Antibody Fv design against a Cytophagales CaMKII association-domain protein

The target is a calcium/calmodulin-dependent protein kinase II (CaMKII) association-domain-containing protein from Cytophagales.

Target sequence: MKIVLLGVAVWLGTVTGSLAQSDQEAIKQVLRDETEGFFKRDKARWAGAWAHKPYVHFAANLYGGDFMLIKGWNNLEKQFANQFKSSKLTDKVTVQNANYTIHQNGSMAFVTYDQTLLDSHGKTTSKESRVLEKLDGRWKIINVVALTNLKDFGLAQQAK

Starting Fv, numbered sequentially along each chain: VH: EVQLQQSGVELVRAGSSVKMSCKASGYTDIFAQYNWVKQRPGQGLEWIGYNYYVTGSTAYNEKFKGKTTLTVDKSSSTAYMQLRSLTSEDSAVYFCARLDFDGRIPPKAYWGQGTTLTVSS VL: DIQMTQIPSSLSASLGDRVSISCRASQDISKHLNWYQQKPDGTIKLLIYFAKHLESGVPSRFSGSGSGTDYSLTISNLEQEDIATYFCQQLYSAPYTFGGGTKLEIK

Structure prediction before any mutation:
């Protein structure tokens, strides 16, 4: 009785702890795959990070103070298609993600983090908000909000 | 390689409107801005405004806001500038310039050859 | 609006010379500045982007420098093909204003 109860508790505790830690590391890796895939022009890696669903959502602020909103995987893939054909990047981009806050509830995760992109021009920082869904045992991005620090770009100062 | 081909010379009467085009060939960046620039004879360059290619969003120099309309046709990779209520002050060369960003770096610029507009009385 | 003051307005120099053109912004533009060359036939091309980065195909005798409000374009070892008008443009804040231009002549 005592050995069986300790074995079950240790097994459940170990499995639960291992799954939670494995989920957090898997989530972080998916977030890196999206960003590193984009800047390395690796379409398979970038696309593999996303859920291929009609409800995915991408939002970002743009140079000049405008906003971009793209809804649905088919639209997102289509509008980004030309980025993966480009050879215009001659510079290596290093991606540094830090200060993660991960709230997981079952098959859903809400994540915020700081992103720093480094290249020969300097650094670009952003505040990232991501939502992920676990589909067929794998974490996939369903929402991106990327807020780039306007001080890192020469964006128009809003007359407010 | 990006090339911008602008529409040809325009000779128009005062009070009319004109619509110029700027057609991109080759690759078009999702983050591309199509900018328009005015140059009067013997004078410098004056920024008119831009469209974002993917969203159609615009920004205008306040000086041109009632004078111009900027549009983009994504199916043909062509940007347009319409000038209305033309006067002799609108006689100039008009350039399109495409700013490509790559989502994180400051833009490179690609220039069209310019469109000469002459407004007659 | 950000004012761009470009000096000199015209410049006469000899083949092989080194010349510099200055642009000053009315406020900090954080290196968001491009340099352009307009040939006598009116065609315009990019030389330098983000204050100091040389565009592909531009000779290395062109260089850009500066930060904050003060920027310069330097042309070393002037060649006949460098006869042009040179413009800076700030891309920090719309309206994306230009300097007044510098007409370069070879004497």
């Amino acid at each position: 009785m005592k050995i069986v109860l300790l074995g079950v508790a240790v097994w459940l505790g170990t499995v639960t702890g291992s799954l939670a830690q494995s989920d957090q590391e898997a989530i972080k890796q998916v977030l890196r795959d999206e960003t590193e895939g984009f800047f390395k022009r690796d379409k398979a890696r970038w696309a593999g990070a996303w859920a291929h669903k009609p409800y995915v959502h991408f939002a970002a602020n743009l140079y000049g103070g405008d906003f971009m909103l793209i809804k649905g995987w088919n639209n997102l893939e289509k509008q980004f298609a030309n980025q993966f054909k480009s050879s215009k990047l001659t510079d290596k981009v290093t991606v540094q993600n830090a200060n993660y806050t991960i709230h997981q509830n079952g098959s859903m995760a809400f994540v915020t983090y700081d992103q720093t992109l480094l290249d020969s021009h300097g650094k670009t920082t952003s505040k990232e908000s991501r939502v992920l869904e676990k589909l067929d045992g794998r974490w996939k991005i369903i929402n991106v909000v990327a807020l780039t620090n306007l001080k890192d770009f020469g964006l128009a100062q809003q007359a407010k | 390689e990006v090339q911008l081909q602008q529409s040809g010379v325009e000779l128009v009467r005062a009070g009319s409107s004109v619509k110029m085009s700027c057609k991109a060939s080759g690759y078009t960046d999702i983050f591309a801005q199509y900018n328009w620039v005015k140059q009067r004879p013997g004078q410098g360059l004056e920024w008119i405004g831009y469209n974002y290619y993917v969203t159609g969003s615009t920004a205008y120099n306040e000086k041109f806001k009632g004078k111009t309309t900027l549009t983009v046709d994504k199916s043909s990779s062509t940007a347009y500038m319409q000038l209305r209520s033309l006067t002799s002050e609108d006689s100039a060369v008009y350039f399109c310039a495409r700013l490509d960003f790559d989502g994180r770096i400051p833009p490179k610029a690609y220039w069209g050859q310019g469109t000469t507009l002459t407004v007659s009385s | 609006d950000i004012q761009m003051t470009q000096i000199p307005s015209s410049l006469s120099a000899s083949l092989g010379d080194r010349v510099s053109i200055s642009c000053r912004a009315s406020q900090d533009i954080s290196k968001h500045l491009n340099w352009y060359q307009q040939k006598p036939d009116g065609t315009i091309k990019l030389l330098i982007y983000f204050a100091k980065h040389l565009e592909s195909g531009v000779p290395s005798r062109f260089s850009g420098s500066g930060s904050g409000t003060d920027y310069s374009l330097t042309i070393s070892n002037l060649e006949q093909e460098d006869i042009a008008t040179y413009f800076c443009q700030q891309l920090y804040s719309a309206p994306y204003t230009f300097g007044g231009g510098t007409k370069l002549e070879i004497k």

All structures and binding outcomes here are computed predictions, not measurements.

Variant 1. Scoring of VH aspartate 29 to asparagine, VH arginine 104 to serine and VL tyrosine 92 to phenylalanine places predicted binding level with the running best, the starting Fv. In CDR-H3, Ser104 still touches target Val93 and Leu117 but loses arginine's contact with Phe39 and salt bridge to Asp119. VL Phe92 loses target Gly154, while VH Asn29 only grazes target Gln83, as before. The salt bridge may be dispensable, unless new CDR-H1 contacts with target Asn82 and Phe38 compensate. The changes are not kept.

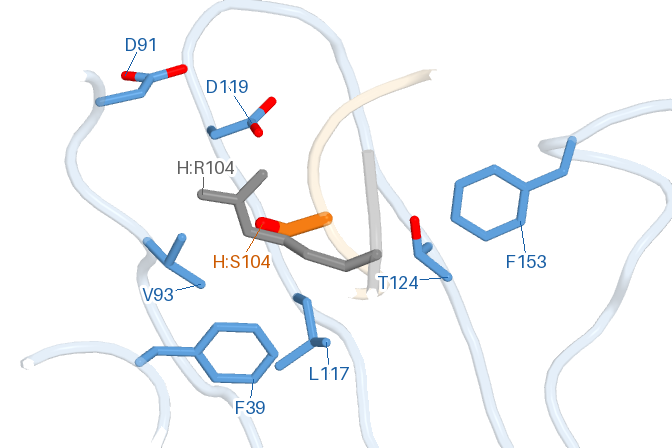
VH arginine 104 (old side chain, gray) to serine (new, orange), with target residues in blue, including Phe39, Val93, Leu117 and Asp119. These views use one predicted model apiece and draw its polar contacts as dashes; only those that persist from model to model count as bonds in the text.

Variant 2. Changing VH glutamine 33 to arginine, VH tyrosine 52 to glutamate and VL tyrosine 96 to lysine is predicted to leave the Fv a far weaker binder. Beforehand, VH Tyr52 lies against target Leu62, Tyr63 and Asp66, and the other two residues brush Tyr63. The variant cannot be placed reliably, so its contacts are unknown. Crowding new charges around one target loop may be the problem, and the set is dropped.

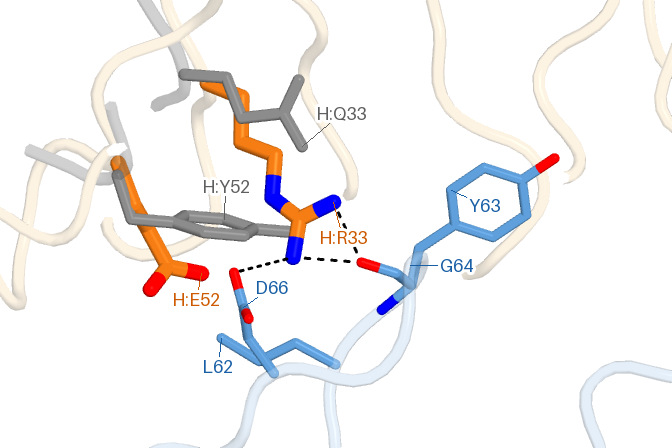
VH tyrosine 52 to glutamate and glutamine 33 to arginine, with target Leu62, Tyr63, Gly64 and Asp66.

Variant 3. Relative to the running best, changing VH aspartate 29 to serine, VH tyrosine 52 to phenylalanine and VH serine 57 to tyrosine makes the predicted interaction weaker. In CDR-H2, Phe52 still meets target Leu62 and Asp66, but loses Tyr63, including the hydrogen bond to its backbone. VH Ser29 gains a hydrogen bond to target Gln83, and VH Tyr57 rests on target Asp66. The missing hydroxyl at VH 52 is a plausible cause, though it is not isolated. Nothing is kept.

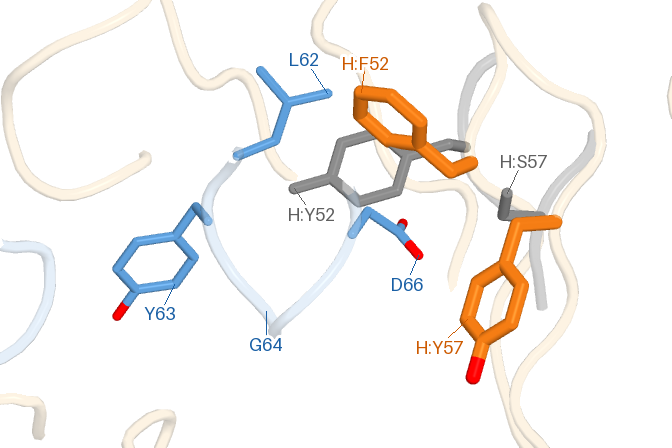
VH tyrosine 52 to phenylalanine and serine 57 to tyrosine, with target Leu62, Tyr63 and Asp66.

Variant 4. Scoring of VH phenylalanine 31 to tyrosine, VH phenylalanine 101 to valine and VL serine 93 to arginine puts modelled binding level with the running best, which stands. VH Tyr31 retains target Leu62 and Met68, and the smaller VH Val101 still reaches target Tyr63. VL Arg93 loses only faint contacts near the target's C-terminus. Preserved hydrophobic packing probably explains the tie.

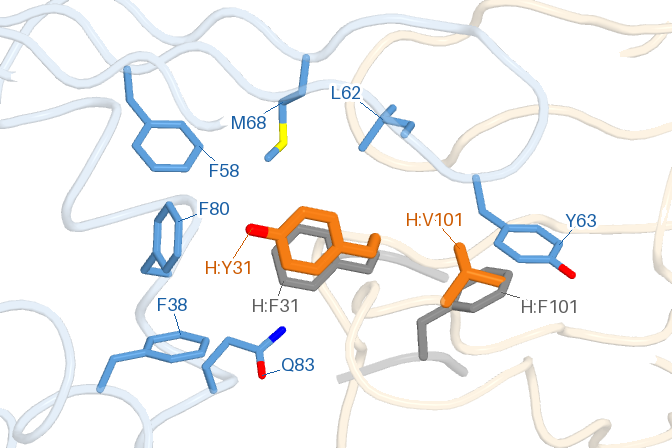
VH phenylalanine 31 to tyrosine and phenylalanine 101 to valine, with target Leu62, Tyr63 and Met68.

Variant 5. Changing VH aspartate 100 to tryptophan and VL serine 93 to leucine is expected to leave an equally good binder. Neither side chain at VH 100 engages the target steadily, and VL Leu93 gives up only glancing contacts with target Gly154, Ala156 and Gln157. The added hydrophobic surface apparently finds no partner, and neither change is retained.

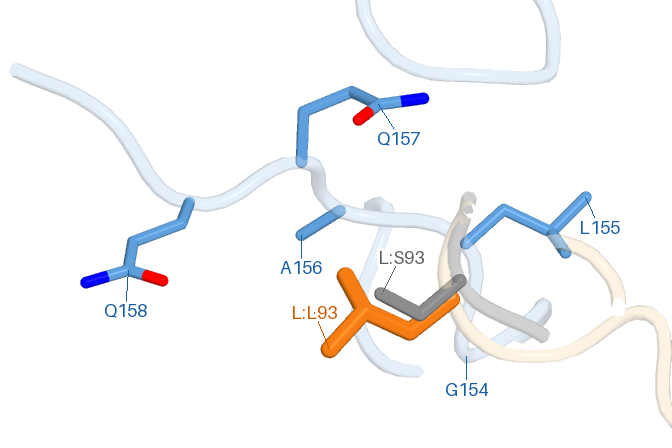
VL serine 93 to leucine, with target Gly154, Ala156 and Gln157.

Variant 6. Relative to the running best, VH glycine 103 to isoleucine makes the computed interaction neither stronger nor weaker. This CDR-H3 glycine has no stable contact, whereas isoleucine skims target Thr124, Thr148, Leu150 and Phe153. VL His32 also picks up target Lys151. These additions seem too light to matter, and glycine stays.

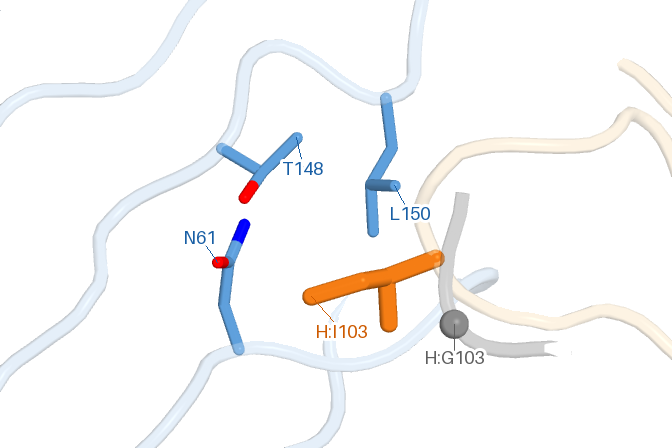
VH glycine 103 to isoleucine, with target Asn61, Thr148 and Leu150.

Variant 7. Scoring of VL histidine 53 to threonine places predicted binding level with the running best. Both side chains sit against target His121 from CDR-L2, so that contact does not appear to require a ring. Elsewhere, VH Thr55 gains a hydrogen bond to target Asp66, while some packing against target Tyr63 and Asp66 disappears. Histidine stays.

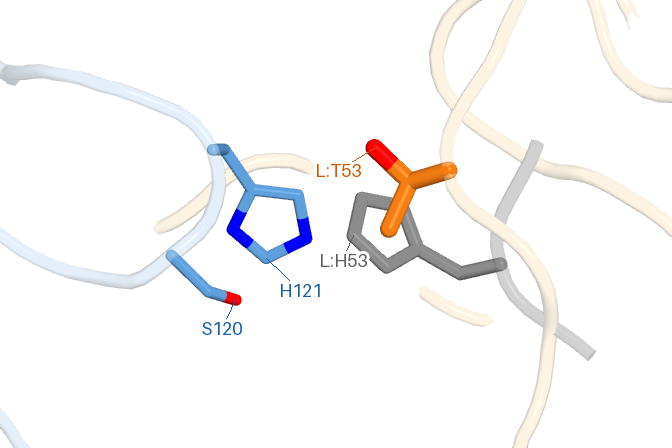
VL histidine 53 to threonine, with target Ser120 and His121.

Variant 8. Changing VH isoleucine 105 to proline is predicted to leave the Fv a stronger binder. Isoleucine touches target His121, whereas proline lies against target Tyr63 and Phe153. Proline rings pack well against aromatic faces, and a proline ahead of VH Pro106 and Pro107 may also stiffen CDR-H3 in a suitable shape. This becomes the running best.

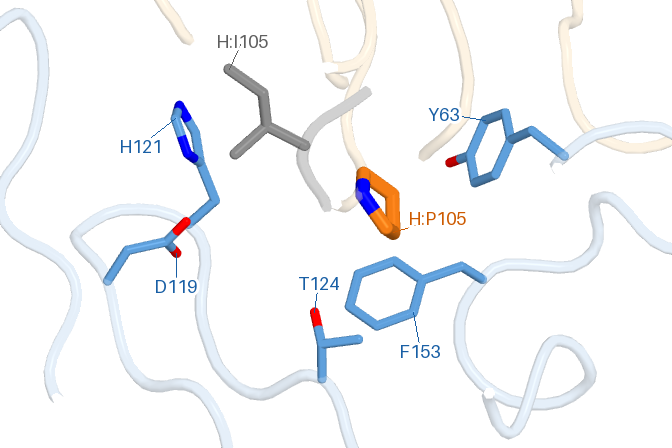
VH isoleucine 105 to proline, with target Tyr63, His121 and Phe153.

Variant 9. Relative to the running best, VH tyrosine 52 to asparagine with VL histidine 53 to phenylalanine makes the predicted interaction stronger. VH Asn52 keeps target Leu62 but loses the Asp66 contact and the hydrogen bond to the Tyr63 backbone, so that bond is not essential. VL Phe53 meets target His121, as histidine does. VH framework Lys74 gains a hydrogen bond to target Gln79, and VH Pro105 trades target Tyr63 for Thr124. The smaller asparagine may let VH settle differently, or phenylalanine may pack better, but their effects cannot be separated. Both are carried forward.

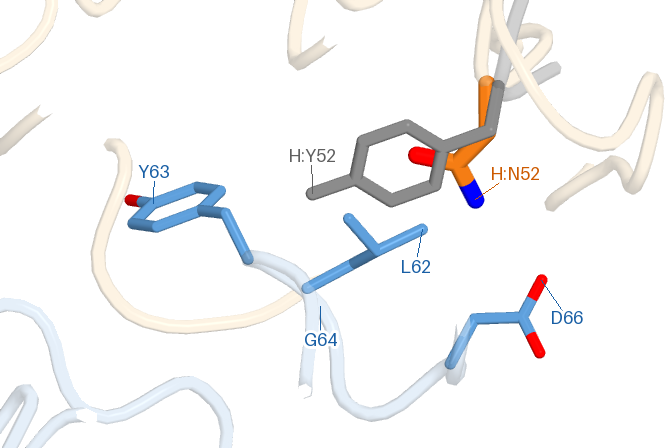
VH tyrosine 52 to asparagine, with target Leu62, Tyr63 and Asp66.

Variant 10. Scoring of VH proline 107 to phenylalanine and VL alanine 94 to arginine places modelled binding below the running best. Neither original residue has a steady contact here. VH Phe107 reaches target Tyr63 and VL Arg94 grazes Gly64, but VH Arg104 loses a salt bridge to target Asp91, VH Pro105 loses target Thr124, and VH Thr55 loses target Met68. Replacing proline may disturb CDR-H3, although neither change is tested alone. The pair is dropped.

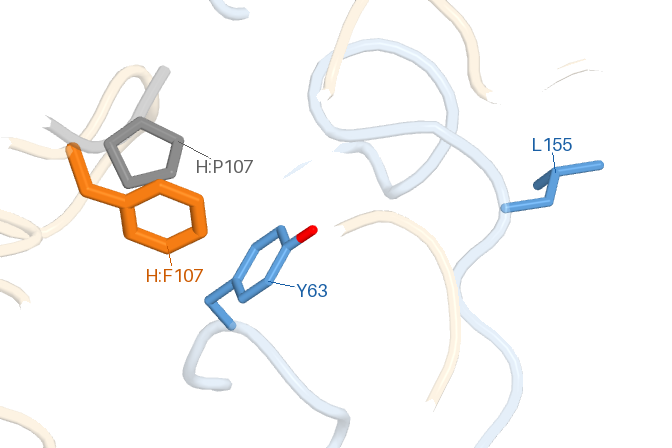
VH proline 107 to phenylalanine, with target Tyr63 and Leu155.

Variant 11. Changing VH proline 106 to tyrosine is expected to leave an equally good binder. Proline contacts target His121 and Phe153, while tyrosine keeps only His121, and VL Phe50 also loses Phe153. New hydrogen bonds from VH Asp29 and Asp102 to target Gln83 may offset the losses. Proline stays.

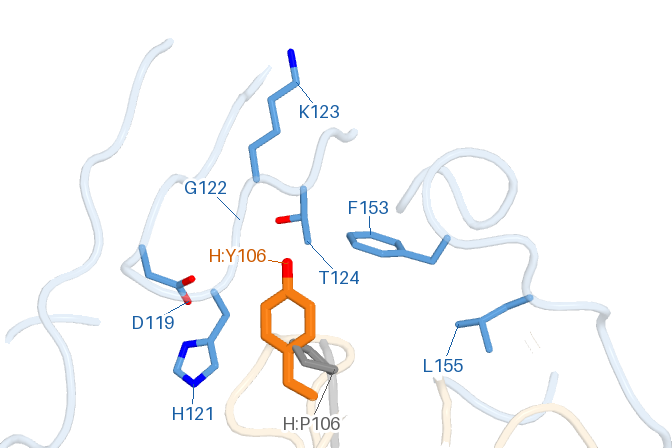
VH proline 106 to tyrosine, with target His121, Thr124 and Phe153.

Variant 12. Relative to the running best, VL lysine 52 to arginine makes the computed interaction neither stronger nor weaker. Arginine keeps the charge in CDR-L2 and reaches target Leu155, where lysine has no lasting contact. That addition seems to be worth little, and the change is not kept.

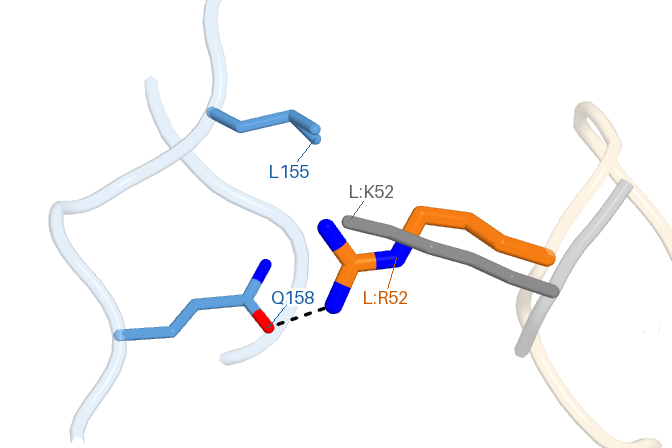
VL lysine 52 to arginine, with target Leu155 and Gln158.

Variant 13. Scoring of VH phenylalanine 101 to tyrosine, VL alanine 94 to arginine and VL tyrosine 96 to tryptophan places predicted binding above the running best. VH Tyr101 keeps the packing against target Tyr63 and adds a hydrogen bond to its backbone. In CDR-L3, Arg94 replaces an unengaged alanine with a hydrogen bond to the target Gly64 backbone and a salt bridge to Asp66. VL Trp96 covers target Tyr63 and Gly64, where tyrosine only brushes Tyr63. VL Arg94 makes neither bond in variant 10, so its value may depend on its neighbours. All three are carried forward.

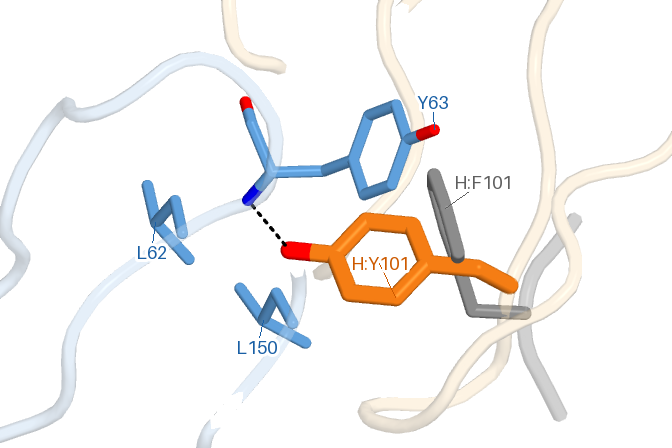
VH phenylalanine 101 to tyrosine, with target Leu62, Tyr63 and Leu150.

Variant 14. Changing VH aspartate 29 to leucine is predicted to leave an equally good binder. In CDR-H1, a hydrogen bond to target Gln83 gives way to packing against the same residue, while VH Tyr27 and Thr28 gain target Asn82. The exchange appears roughly even, and aspartate stays.

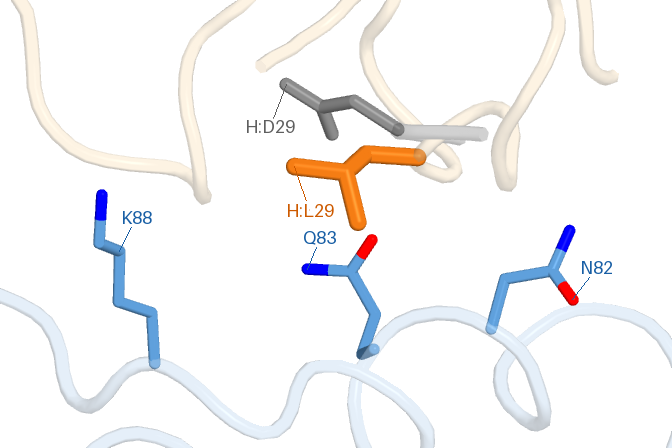
VH aspartate 29 to leucine, with target Asn82, Gln83 and Lys88.

Variant 15. Relative to the running best, changing VH isoleucine 30 to glutamate, VH tyrosine 50 to valine and VL leucine 91 to phenylalanine makes the predicted interaction far weaker. VH Ile30 lies against target Phe80 and Gln83 and bonds to Gln83 through its backbone, whereas glutamate touches only Gln79. VH Val50 loses the hydrogen bond to target Asp66. VL Phe91 still touches target Tyr63 but loses its backbone hydrogen bond to it. Any of these losses could contribute, and the set is dropped.

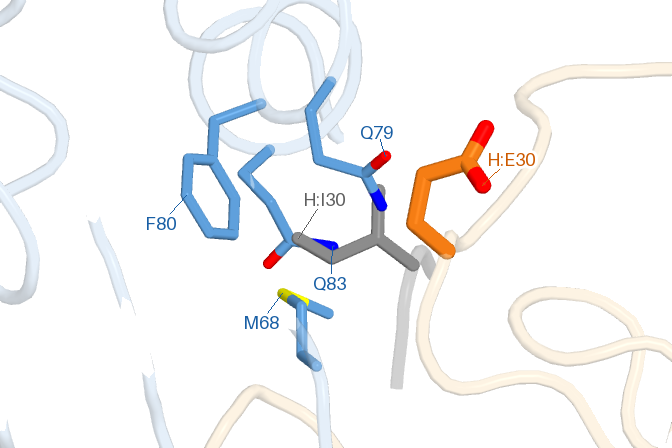
VH isoleucine 30 to glutamate, with target Met68, Gln79, Phe80 and Gln83.

The overall best is variant 13, which carries VH Asn52, Tyr101 and Pro105 and VL Phe53, Arg94 and Trp96. Its interface is modelled with confidence, and it is predicted to bind far better than the starting Fv.

Final sequence: VH: EVQLQQSGVELVRAGSSVKMSCKASGYTDIFAQYNWVKQRPGQGLEWIGYNNYVTGSTAYNEKFKGKTTLTVDKSSSTAYMQLRSLTSEDSAVYFCARLDYDGRPPPKAYWGQGTTLTVSS VL: DIQMTQIPSSLSASLGDRVSISCRASQDISKHLNWYQQKPDGTIKLLIYFAKFLESGVPSRFSGSGSGTDYSLTISNLEQEDIATYFCQQLYSRPWTFGGGTKLEIK

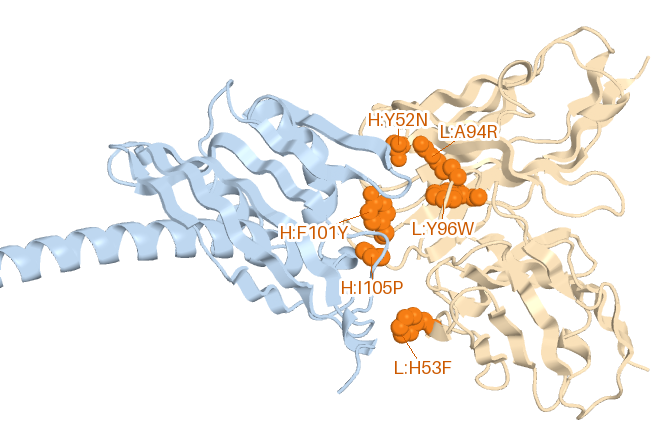
The final complex, with the target pale blue, the Fv pale orange and side chains that differ from the start as orange spheres.

The predictions favor a binder that surrounds target Leu62 to Asp66 with both packing and hydrogen bonds. Aromatic VH Tyr101 and VL Trp96 join VL His32 and Leu91 around target Tyr63. Target Asp66 takes a positive charge from VL Arg94 and hydrogen bonds from VH Tyr50 and, in the final model, VH Asn52. A neutral polar side chain appears to suit VH 52.

On either side, they favor nonpolar packing. VH Ile30 and Phe31 cover target Phe80, Leu62 and Met68, while VH Pro105 and Pro106 and the rings of VL Tyr49, Phe50 and Phe53 cover target His121, Leu150 and Phe153. Only VH Pro105 is shown to improve predicted binding on its own. VH Asp102 and Arg104 pair with target Arg41 and Asp119, although the arginine appears replaceable.

The predictions disfavor combinations that put charges at VH 33, VH 52 and VL 96, place phenylalanine at VH 52 or VH 107, or replace VH Ile30, VH Tyr50 and VL Leu91 together. Each of these warnings comes from grouped changes. Extra bulk at lightly engaged positions, such as VH 100, VH 103, VL 52 and VL 93, brings no predicted gain.